Antibody variants against an HTH domain-containing protein

Our target is an HTH domain-containing protein from Natrialbaceae: MSDRTRDDETKQFNQEYTDDDFLKAIRECPVASTGEIADAVGCYRKTVLARLGKLEEQGEVGHKKVSGKAKVWYIDDG

We start from this antibody Fv, numbered sequentially along each chain: VH: EVQLVQSGAEVKKPGASVKVSCKASGYNITRYITHWVRQAPGQGLEWIGGIVILLDDTVYRRKFQGRVTMTADTSTSTVYMELSSLRSEDTAVYYCARISFDYDQTVWGQGTLVTVSS VL: DVQVTQSPSSLSASVGDRVTITCRSSQSVLDDFGVNALSWYLHKPGKAPQLLIYEGSNRASGVPDRFSGSGSGTDFTLTISSLQPEDFATYYCMQDDYPPYTFGQGTKVEIK

This is the structural model for those sequences.
Amino acid sequence: MSDRTRDDETKQFNQEYTDDDFLKAIRECPVASTGEIADAVGCYRKTVLARLGKLEEQGEVGHKKVSGKAKVWYIDDG
Amino acid sequence: EVQLVQSGAEVKKPGASVKVSCKASGYNITRYITHWVRQAPGQGLEWIGGIVILLDDTVYRRKFQGRVTMTADTSTSTVYMELSSLRSEDTAVYYCARISFDYDQTVWGQGTLVTVSS
Amino acid sequence: DVQVTQSPSSLSASVGDRVTITCRSSQSVLDDFGVNALSWYLHKPGKAPQLLIYEGSNRASGVPDRFSGSGSGTDFTLTISSLQPEDFATYYCMQDDYPPYTFGQGTKVEIK
Repeated sequence: MSDRTRDDETKQFNQEYTDDDFLKAIRECPVASTGEIADAVGCYRKTVLARLGKLEEQGEVGHKKVSGKAKVWYIDDG
Repeated sequence: EVQLVQSGAEVKKPGASVKVSCKASGYNITRYITHWVRQAPGQGLEWIGGIVILLDDTVYRRKFQGRVTMTADTSTSTVYMELSSLRSEDTAVYYCARISFDYDQTVWGQGTLVTVSS
Repeated sequence: DVQVTQSPSSLSASVGDRVTITCRSSQSVLDDFGVNALSWYLHKPGKAPQLLIYEGSNRASGVPDRFSGSGSGTDFTLTISSLQPEDFATYYCMQDDYPPYTFGQGTKVEIK
């Protein structure tokens, strides 16, 4: 049976995305575009934008526009 | 060129296990979910599960929970699916797939026929 | 536990016909960020599945304009505006809102 019942019983499969999940993706991807982060974590681009936007407001990450809409993310440790 | 090349056809007896390999070329498997999908004769497509290598996480369809294990070897760029306690109804073509949220990057393996018969 | 049900299970049509296939999910696949997590695939025997439509209505790269998707939430439609000889296949919708992802039962499109 394929459903969402793992939410309550098996936290290792249905754990909500943590901030560290996105930071791991940024570290893994040489050019960490929003799409590459989405693919690495397994969530939609809009989810990545929302979560990284919050981390950016907190000073944890930054971004650079590469062309038009394309964003590349980096960890901001300073 | 992104490609997924699967291991060859297998014939197994009930109660045995099968391990299907899916070798990726042209990309880093840590950066994508690898999904497994099967089609039994005369049946539709059935999602089995997926592996999120970056997060060291797997998600399995409940009916396969306890019988399926998905692993990866990043040094050989290969993902594996092992299905145990095989039954005749597990006879199917098994596909691995890189399903991407950048949709033109979705790629499927060629399929592996697993036949379970006495 | 998202179930996805297609209709019809099979149909016969002629080249040039308009074909409509529907897909209904047991709960909304409109995610928290406003994305309809529903895709359409084409599958022919001996070949890997081919993505046609993603996010309910967006055509995948290289897919002909005759394929279109519509709908939101629980009710989705794939339309082939003018059926071509190469369109004989089984069509599947798939939800990918939450794992485990689920396929519909399939719709076999046969030439008359």

Every structure and outcome here comes from a model's prediction, and none from an experiment.

Round one tries L:G34E + L:P99Y + L:Y101G, where L: marks the light chain and H: the heavy, leaving target residues unprefixed. The combination is predicted to be harmful compared with the starting design, our first reference. In that design L:Pro99, in CDR-L3, rests against Arg6, L:Gly34 grazes Lys46, and L:Tyr101 has no steady partner. The variant cannot be placed reliably on the target, so contacts cannot explain the result. We keep the reference.

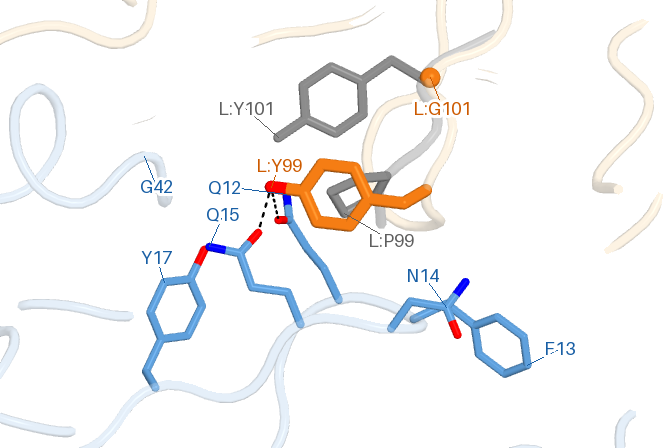
L:P99Y + L:Y101G near Gln12, Phe13 and Asn14, with the old binder laid onto the new pose, old side chains gray, new ones orange and target residues blue. Here and below, any dashes link polar atoms that lie close in one sampled model; the text follows the consensus of the predictions, so the two can differ.

In round two, H:S100G + H:Y103L, both in CDR-H3, are predicted to be harmful. H:Ser100 hydrogen-bonds to Asp39 in the reference, while H:Tyr103 makes no lasting contact. Glycine removes the hydroxyl and may loosen the loop, but with no dependable pose for the variant, that is only an inference.

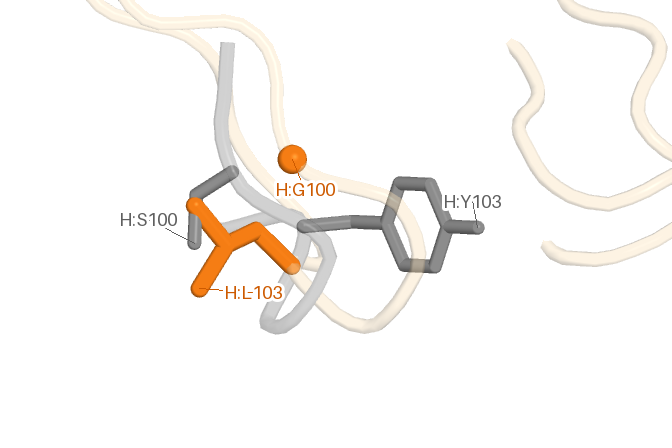
H:S100G + H:Y103L, with the old binder laid onto the new pose and no target residue close enough to draw.

Round three brings H:V52I + L:F33D + L:D97H, and the prediction is that they are harmful. H:Val52 and L:Asp97 only skim the target, but L:Phe33, in CDR-L1, lies against Lys46, Thr47 and Ala50 on a helix. A small, charged aspartate would plausibly cover that patch poorly, though the new pose is uncertain and we cannot single out one mutation.

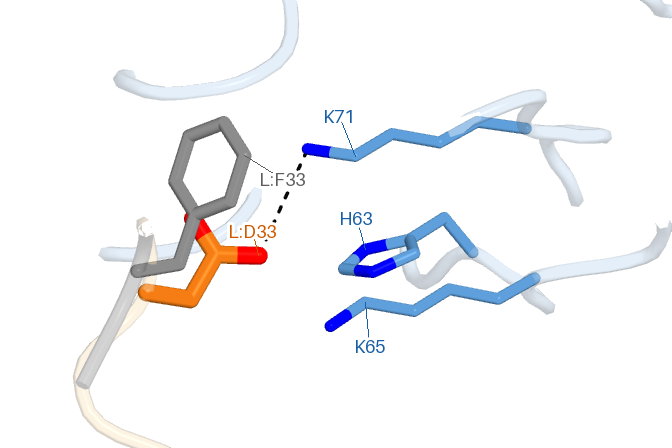
L:F33D with His63, Lys65 and Lys71, the old binder overlaid on the new pose.

For round four we take H:S100Q + L:F33L + L:Y98T, a set predicted to be harmful. It alters three contacts at once: the serine's bond to Asp39, the ring on the Lys46 helix, and L:Tyr98 against Arg4. Again no trustworthy pose emerges, and the starting design remains the reference.

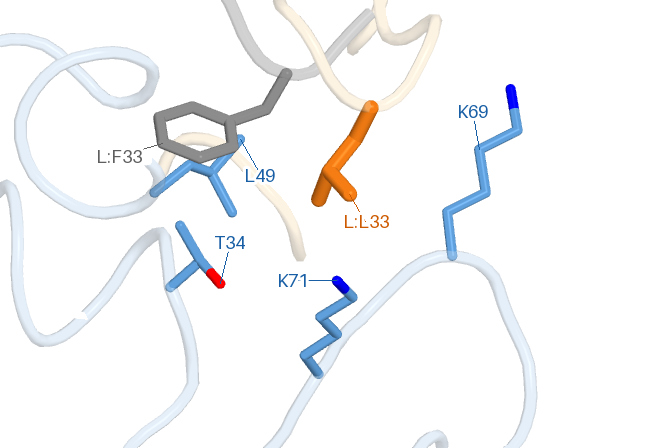
L:F33L with Thr34, Leu49, Lys69 and Lys71, the old binder overlaid on the new pose.

Round five pairs H:R31F + H:F101Y, and this is predicted to be helpful. In CDR-H1, H:Arg31 has a salt bridge to Glu28. H:Phe31 gives that up but still covers Glu28, Cys29 and Pro30, keeps the backbone hydrogen bond with Ala40, and now leans on Ala40 too. In CDR-H3, H:Tyr101 retains the phenylalanine's contacts with Asp39, Gly42, Cys43 and Tyr44 and adds Ala38. Broader packing may outweigh the losses, which include H:Asn28 and H:Thr30 leaving Glu28 and L:Glu55 leaving Tyr44. We carry both mutations forward.

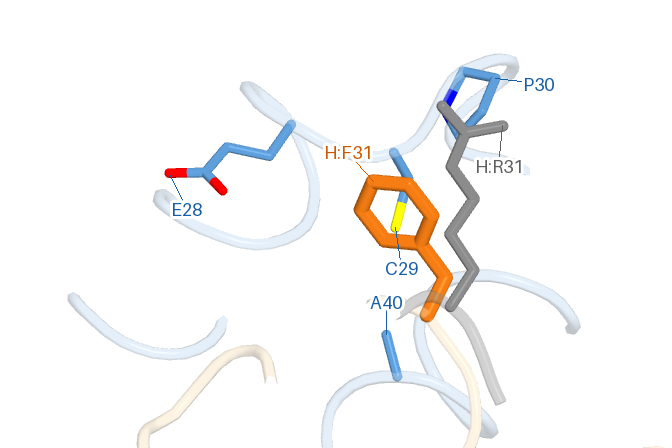
H:R31F beside Glu28, Cys29, Pro30 and Ala40.

In round six, L:F33Y + L:D97R + L:P99T are predicted to be helpful. L:Tyr33 sits on the same three helix residues as the phenylalanine, though a backbone hydrogen bond to Lys46 goes. L:Arg97, like the aspartate before it, makes only slight contact. L:Pro99, by now against Phe13, becomes a threonine that bonds backbone to backbone with Lys11. Unlike proline, threonine has a backbone NH, which may help the two loops pair. But the pose also shifts, restoring L:Glu55 against Tyr44, so the credit goes to the set. All three enter the reference.

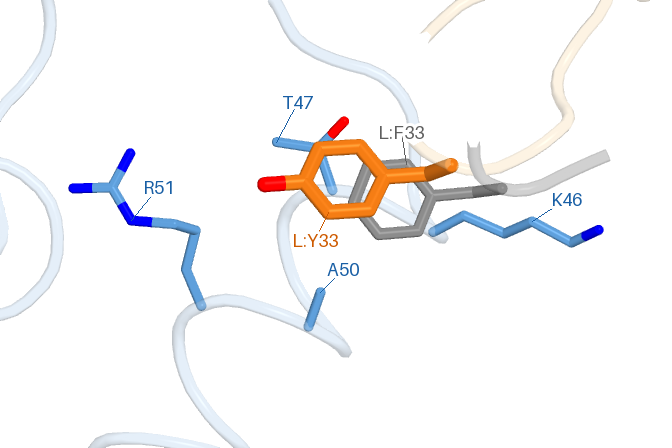
L:F33Y beside Lys46, Thr47, Ala50 and Arg51.

Round seven reverses a charge in CDR-H2 with H:D57R, which is predicted to be helpful. H:Asp57 touches Arg4, forms a salt bridge with Arg6 and hydrogen-bonds to Tyr17. H:Arg57 trades all that for a salt bridge with Asp21. Why might that pay? Asp21 lies on a helix that this CDR already grips, so it may be a firmer anchor than the target's N-terminal stretch. This variant becomes the reference.

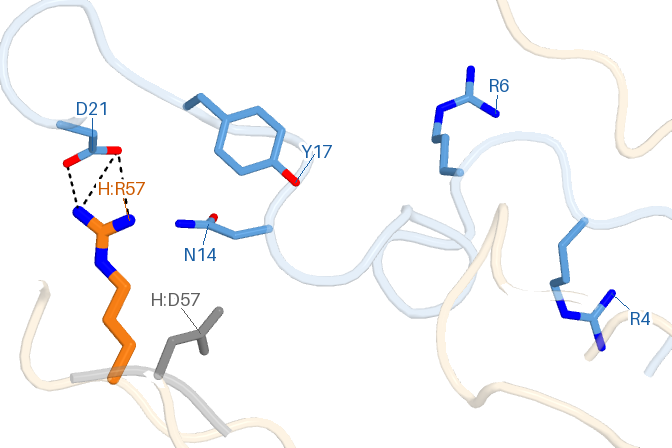
H:D57R with Arg4, Arg6, Tyr17 and Asp21.

Round eight tests H:F31P, and it is predicted to be very harmful. The backbone bond with Ala40 survives, but proline loses the ring's packing over Glu28, Cys29 and Pro30, and L:Tyr98 comes off Lys11. It seems this position needs a side chain long enough to cover the end of the helix, as arginine and phenylalanine both do. We keep H:Phe31.

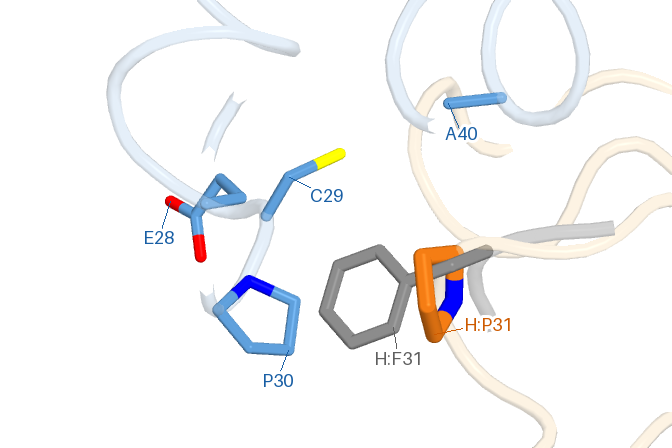
H:F31P beside Glu28, Cys29, Pro30 and Ala40.

L:G34L, in round nine, is predicted to be harmless, leaving things about level. Glycine or leucine, this CDR-L1 position only brushes Lys46, so the extra bulk apparently finds little to do. Elsewhere H:Asp102 gains a salt bridge with Arg45 while L:Tyr98 leaves Lys11. With no clear gain, the reference stays.

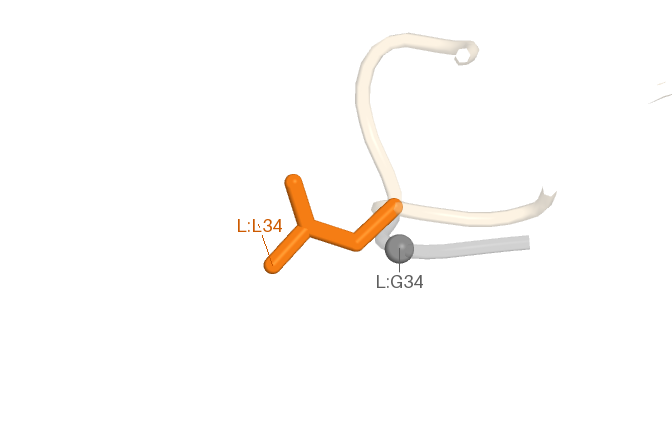
L:G34L, with no target residue near enough to draw.

Round ten combines H:I51L + L:Y101N, a pair predicted to be harmless. H:Ile51 has only a glancing contact with Phe13, and leucine has no steady one. L:Tyr101 presses against Phe13, whereas asparagine scarcely reaches it, and H:Ile33 lets go of it too. The contacts don't explain why this costs so little. Neither mutation is kept.

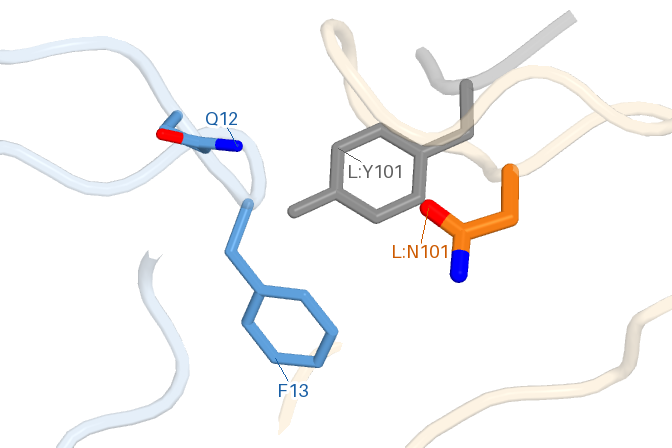
L:Y101N near Gln12 and Phe13.

In round eleven we have L:Y98T alone, predicted to be harmless but no improvement. The tyrosine lies along Thr10 and Lys11, while threonine just grazes Asn14. That ring therefore looks dispensable in the present reference, which we retain.

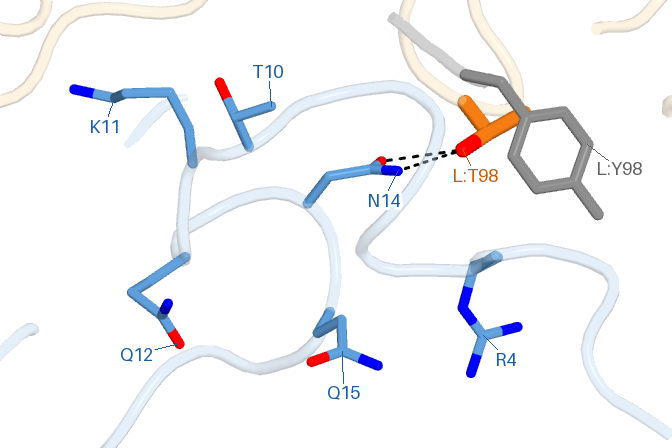
L:Y98T with Thr10, Lys11, Gln12 and Asn14.

Round twelve is H:L55W, a mutation predicted to be severely harmful. H:Leu55, in CDR-H2, nestles against Asp21 and Val41. Tryptophan keeps both, reaches Ala40 and even hydrogen-bonds to Asp21. But consider the neighbours: H:Arg57 loses its salt bridge with Asp21, H:Leu54 loses Ala25, and H:Ile33 loses Gly42. The large indole probably gains its contacts by crowding theirs out. Leucine stays.

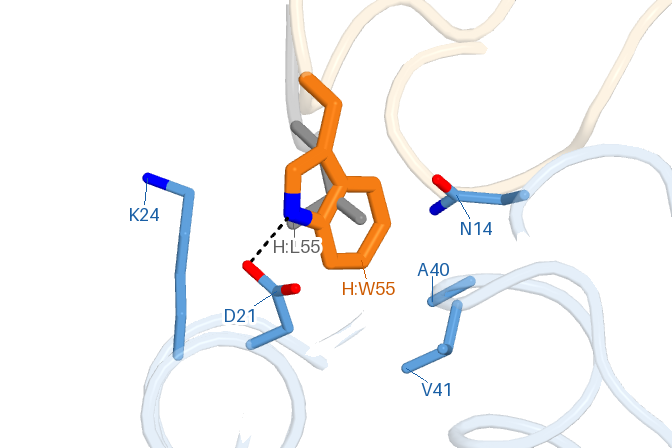
H:L55W among Asp21, Lys24, Ala40 and Val41.

Round thirteen changes CDR-L3 with L:D96P + L:Y98F, and the predicted effect is harmful. L:Asp96 both touches and hydrogen-bonds to Tyr44, while proline has no polar side chain and hardly meets it. L:Phe98 abandons the tyrosine's place by Thr10 and Lys11 for Phe13, from which H:His35 and L:Tyr101 withdraw. Either the lost bond or the reshuffle around Phe13 could be responsible, and we discard both mutations.

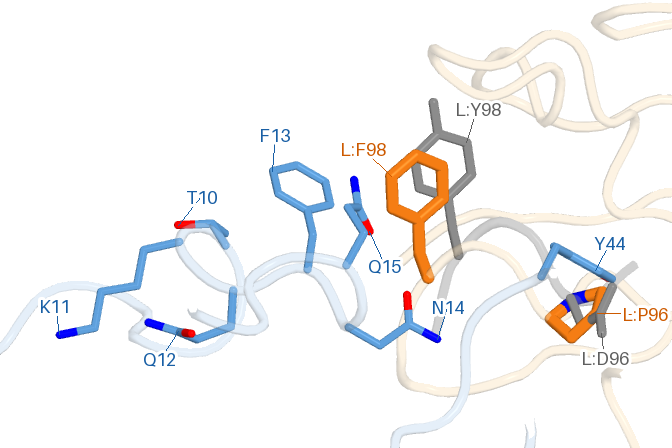
L:D96P + L:Y98F with Thr10, Lys11, Phe13 and Tyr44.

In round fourteen, H:L54F + L:V35T are predicted to be strongly harmful. H:Leu54 fits against Lys24, Ala25 and Glu28 on a helix face, and phenylalanine keeps these and adds Ala40. L:Val35 lies against Tyr44 and Lys46, and the more polar threonine holds neither. The ring may be too bulky, or the lost light-chain packing may matter; this round cannot separate them. The reference is unchanged.

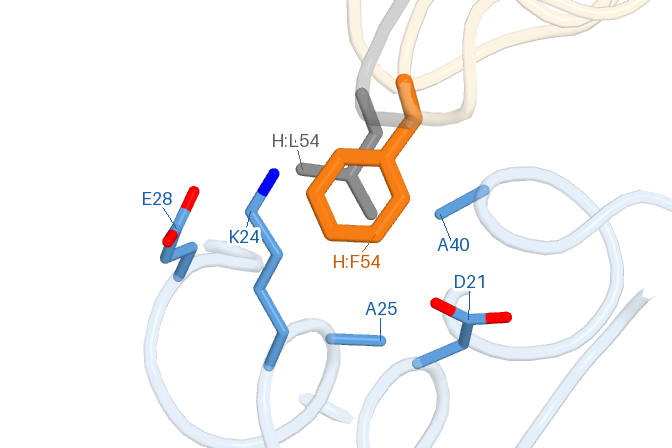
H:L54F beside Lys24, Ala25, Glu28 and Ala40.

Round fifteen gives us H:F31Y + L:V35T, which are predicted to be harmless. H:Tyr31 keeps Cys29, Pro30 and the Ala40 backbone bond, and swaps packing against Glu28 for a hydrogen bond to its backbone. L:Thr35 loses Lys46 but this time holds Tyr44. A few contacts elsewhere come and go without tipping the balance. Either aromatic seems to serve in CDR-H1, and the tolerated threonine turns suspicion for the previous round toward H:L54F. We adopt neither mutation.

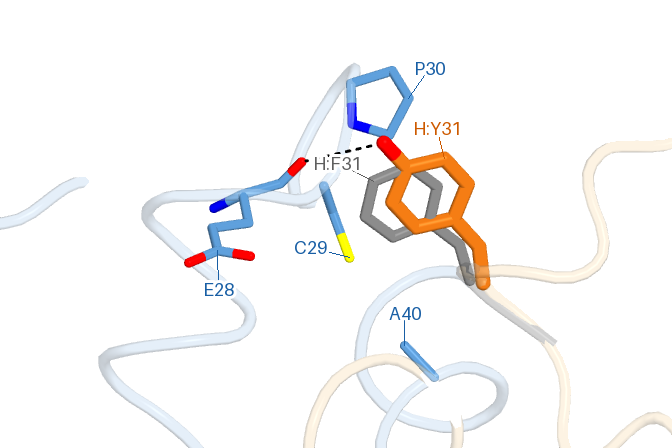
H:F31Y beside Glu28, Cys29, Pro30 and Ala40.

For round sixteen, the mutations are H:L54F + H:Y103E, predicted to be very harmful. The phenylalanine again adds Ala40 to the leucine's contacts. H:Tyr103 only skims Tyr44, glutamate finds no steady partner, and L:Tyr101 slips off Phe13. Two large setbacks now share H:L54F, suggesting a poor fit for the rigid ring, although it has not been tested alone and its contacts show no obvious fault. The reference holds.

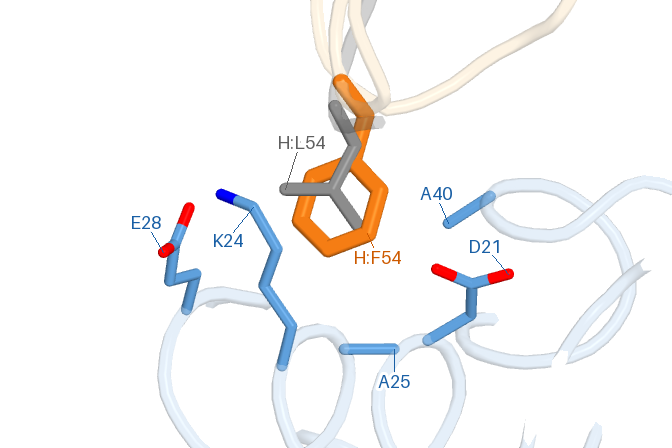
H:L54F with Asp21, Lys24, Ala25, Glu28 and Ala40.

Round seventeen tries H:L54A, and the prediction is that it is severely harmful. Alanine loses Ala25 and only just reaches Lys24 and Glu28. The pose shifts: H:Phe31 loses its backbone bond with Ala40, and H:Ile33 leaves Phe13 and Gly42. New light-chain contacts with Thr47 and Arg51 do not compensate. Taken with the phenylalanine variants, this suggests that the helix face needs something about the size and shape of leucine, which we keep.

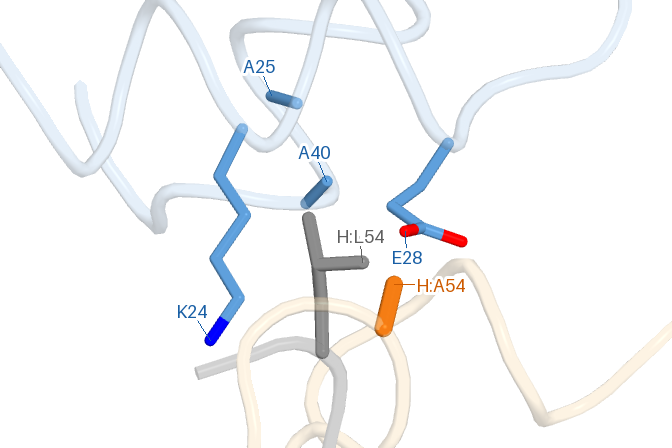
H:L54A beside Lys24, Ala25, Glu28 and Ala40.

In round eighteen, H:Y32S + H:R57D + L:D31N are predicted to be harmful. H:Tyr32 rests on Asp39, which serine merely brushes. H:Asp57 gives up the Asp21 salt bridge and turns to Arg4, while L:Asn31 is as peripheral as the aspartate it replaces. H:Arg98 gains a salt bridge with Asp39, apparently too little to compensate. Round seven suggests that losing H:Arg57 contributes, though the other mutations may too. None is carried forward.

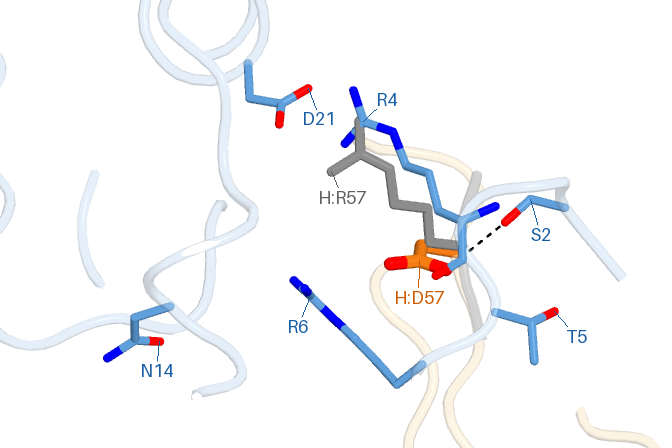
H:R57D with Arg4, Arg6, Asn14 and Asp21.

The best design overall is therefore the reference from round seven, carrying H:R31F + H:D57R + H:F101Y + L:F33Y + L:D97R + L:P99T. It is predicted to be far better than the start, and its interface is modelled with confidence.

Here is its sequence: VH: EVQLVQSGAEVKKPGASVKVSCKASGYNITFYITHWVRQAPGQGLEWIGGIVILLDRTVYRRKFQGRVTMTADTSTSTVYMELSSLRSEDTAVYYCARISYDYDQTVWGQGTLVTVSS VL: DVQVTQSPSSLSASVGDRVTITCRSSQSVLDDYGVNALSWYLHKPGKAPQLLIYEGSNRASGVPDRFSGSGSGTDFTLTISSLQPEDFATYYCMQDRYTPYTFGQGTKVEIK

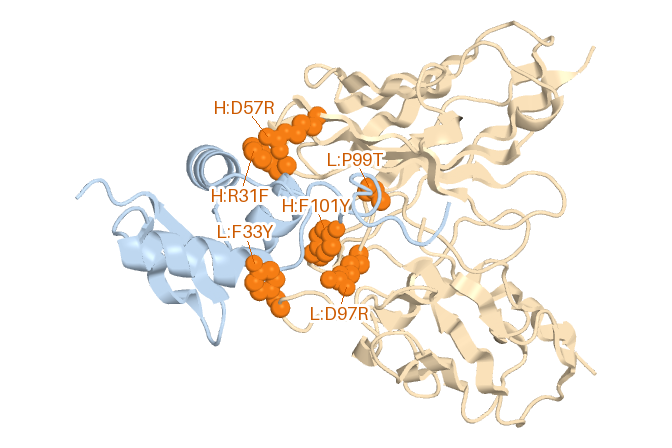
The whole final complex, with the target pale blue, the binder pale orange and side chains that differ from the start as orange spheres.

So what does this target want from a binder? Along the helix from Asp21 to Glu28, the predictions favor medium-sized hydrophobic side chains at H:Leu54 and H:Leu55, a positive charge at H:Arg57 facing Asp21, and an aromatic ring, H:Phe31 or tyrosine, over Cys29 and Pro30. In the favored design, H:Tyr32 and the hydroxyl-bearing H:Ser100 meet Asp39, the aromatic H:Tyr101 reaches from Ala38 to Tyr44, L:Asp96 offers Tyr44 a hydrogen bond, and the ring of L:Tyr33 covers the Lys46 helix. The backbone of L:Thr99 pairs with Lys11, and mostly hydrophobic residues from both chains surround Phe13. Those latter features rest on modelled contacts and grouped mutations, so their individual worth is less certain.

The predictions leave some freedom at L:Gly34, L:Tyr98 and L:Tyr101. They argue against proline in place of H:Phe31, tryptophan in place of H:Leu55, and shrinking H:Leu54 or, probably, enlarging it. Above all, they favor side chains that fit without displacing their neighbours, even over bulkier ones that touch more of the target.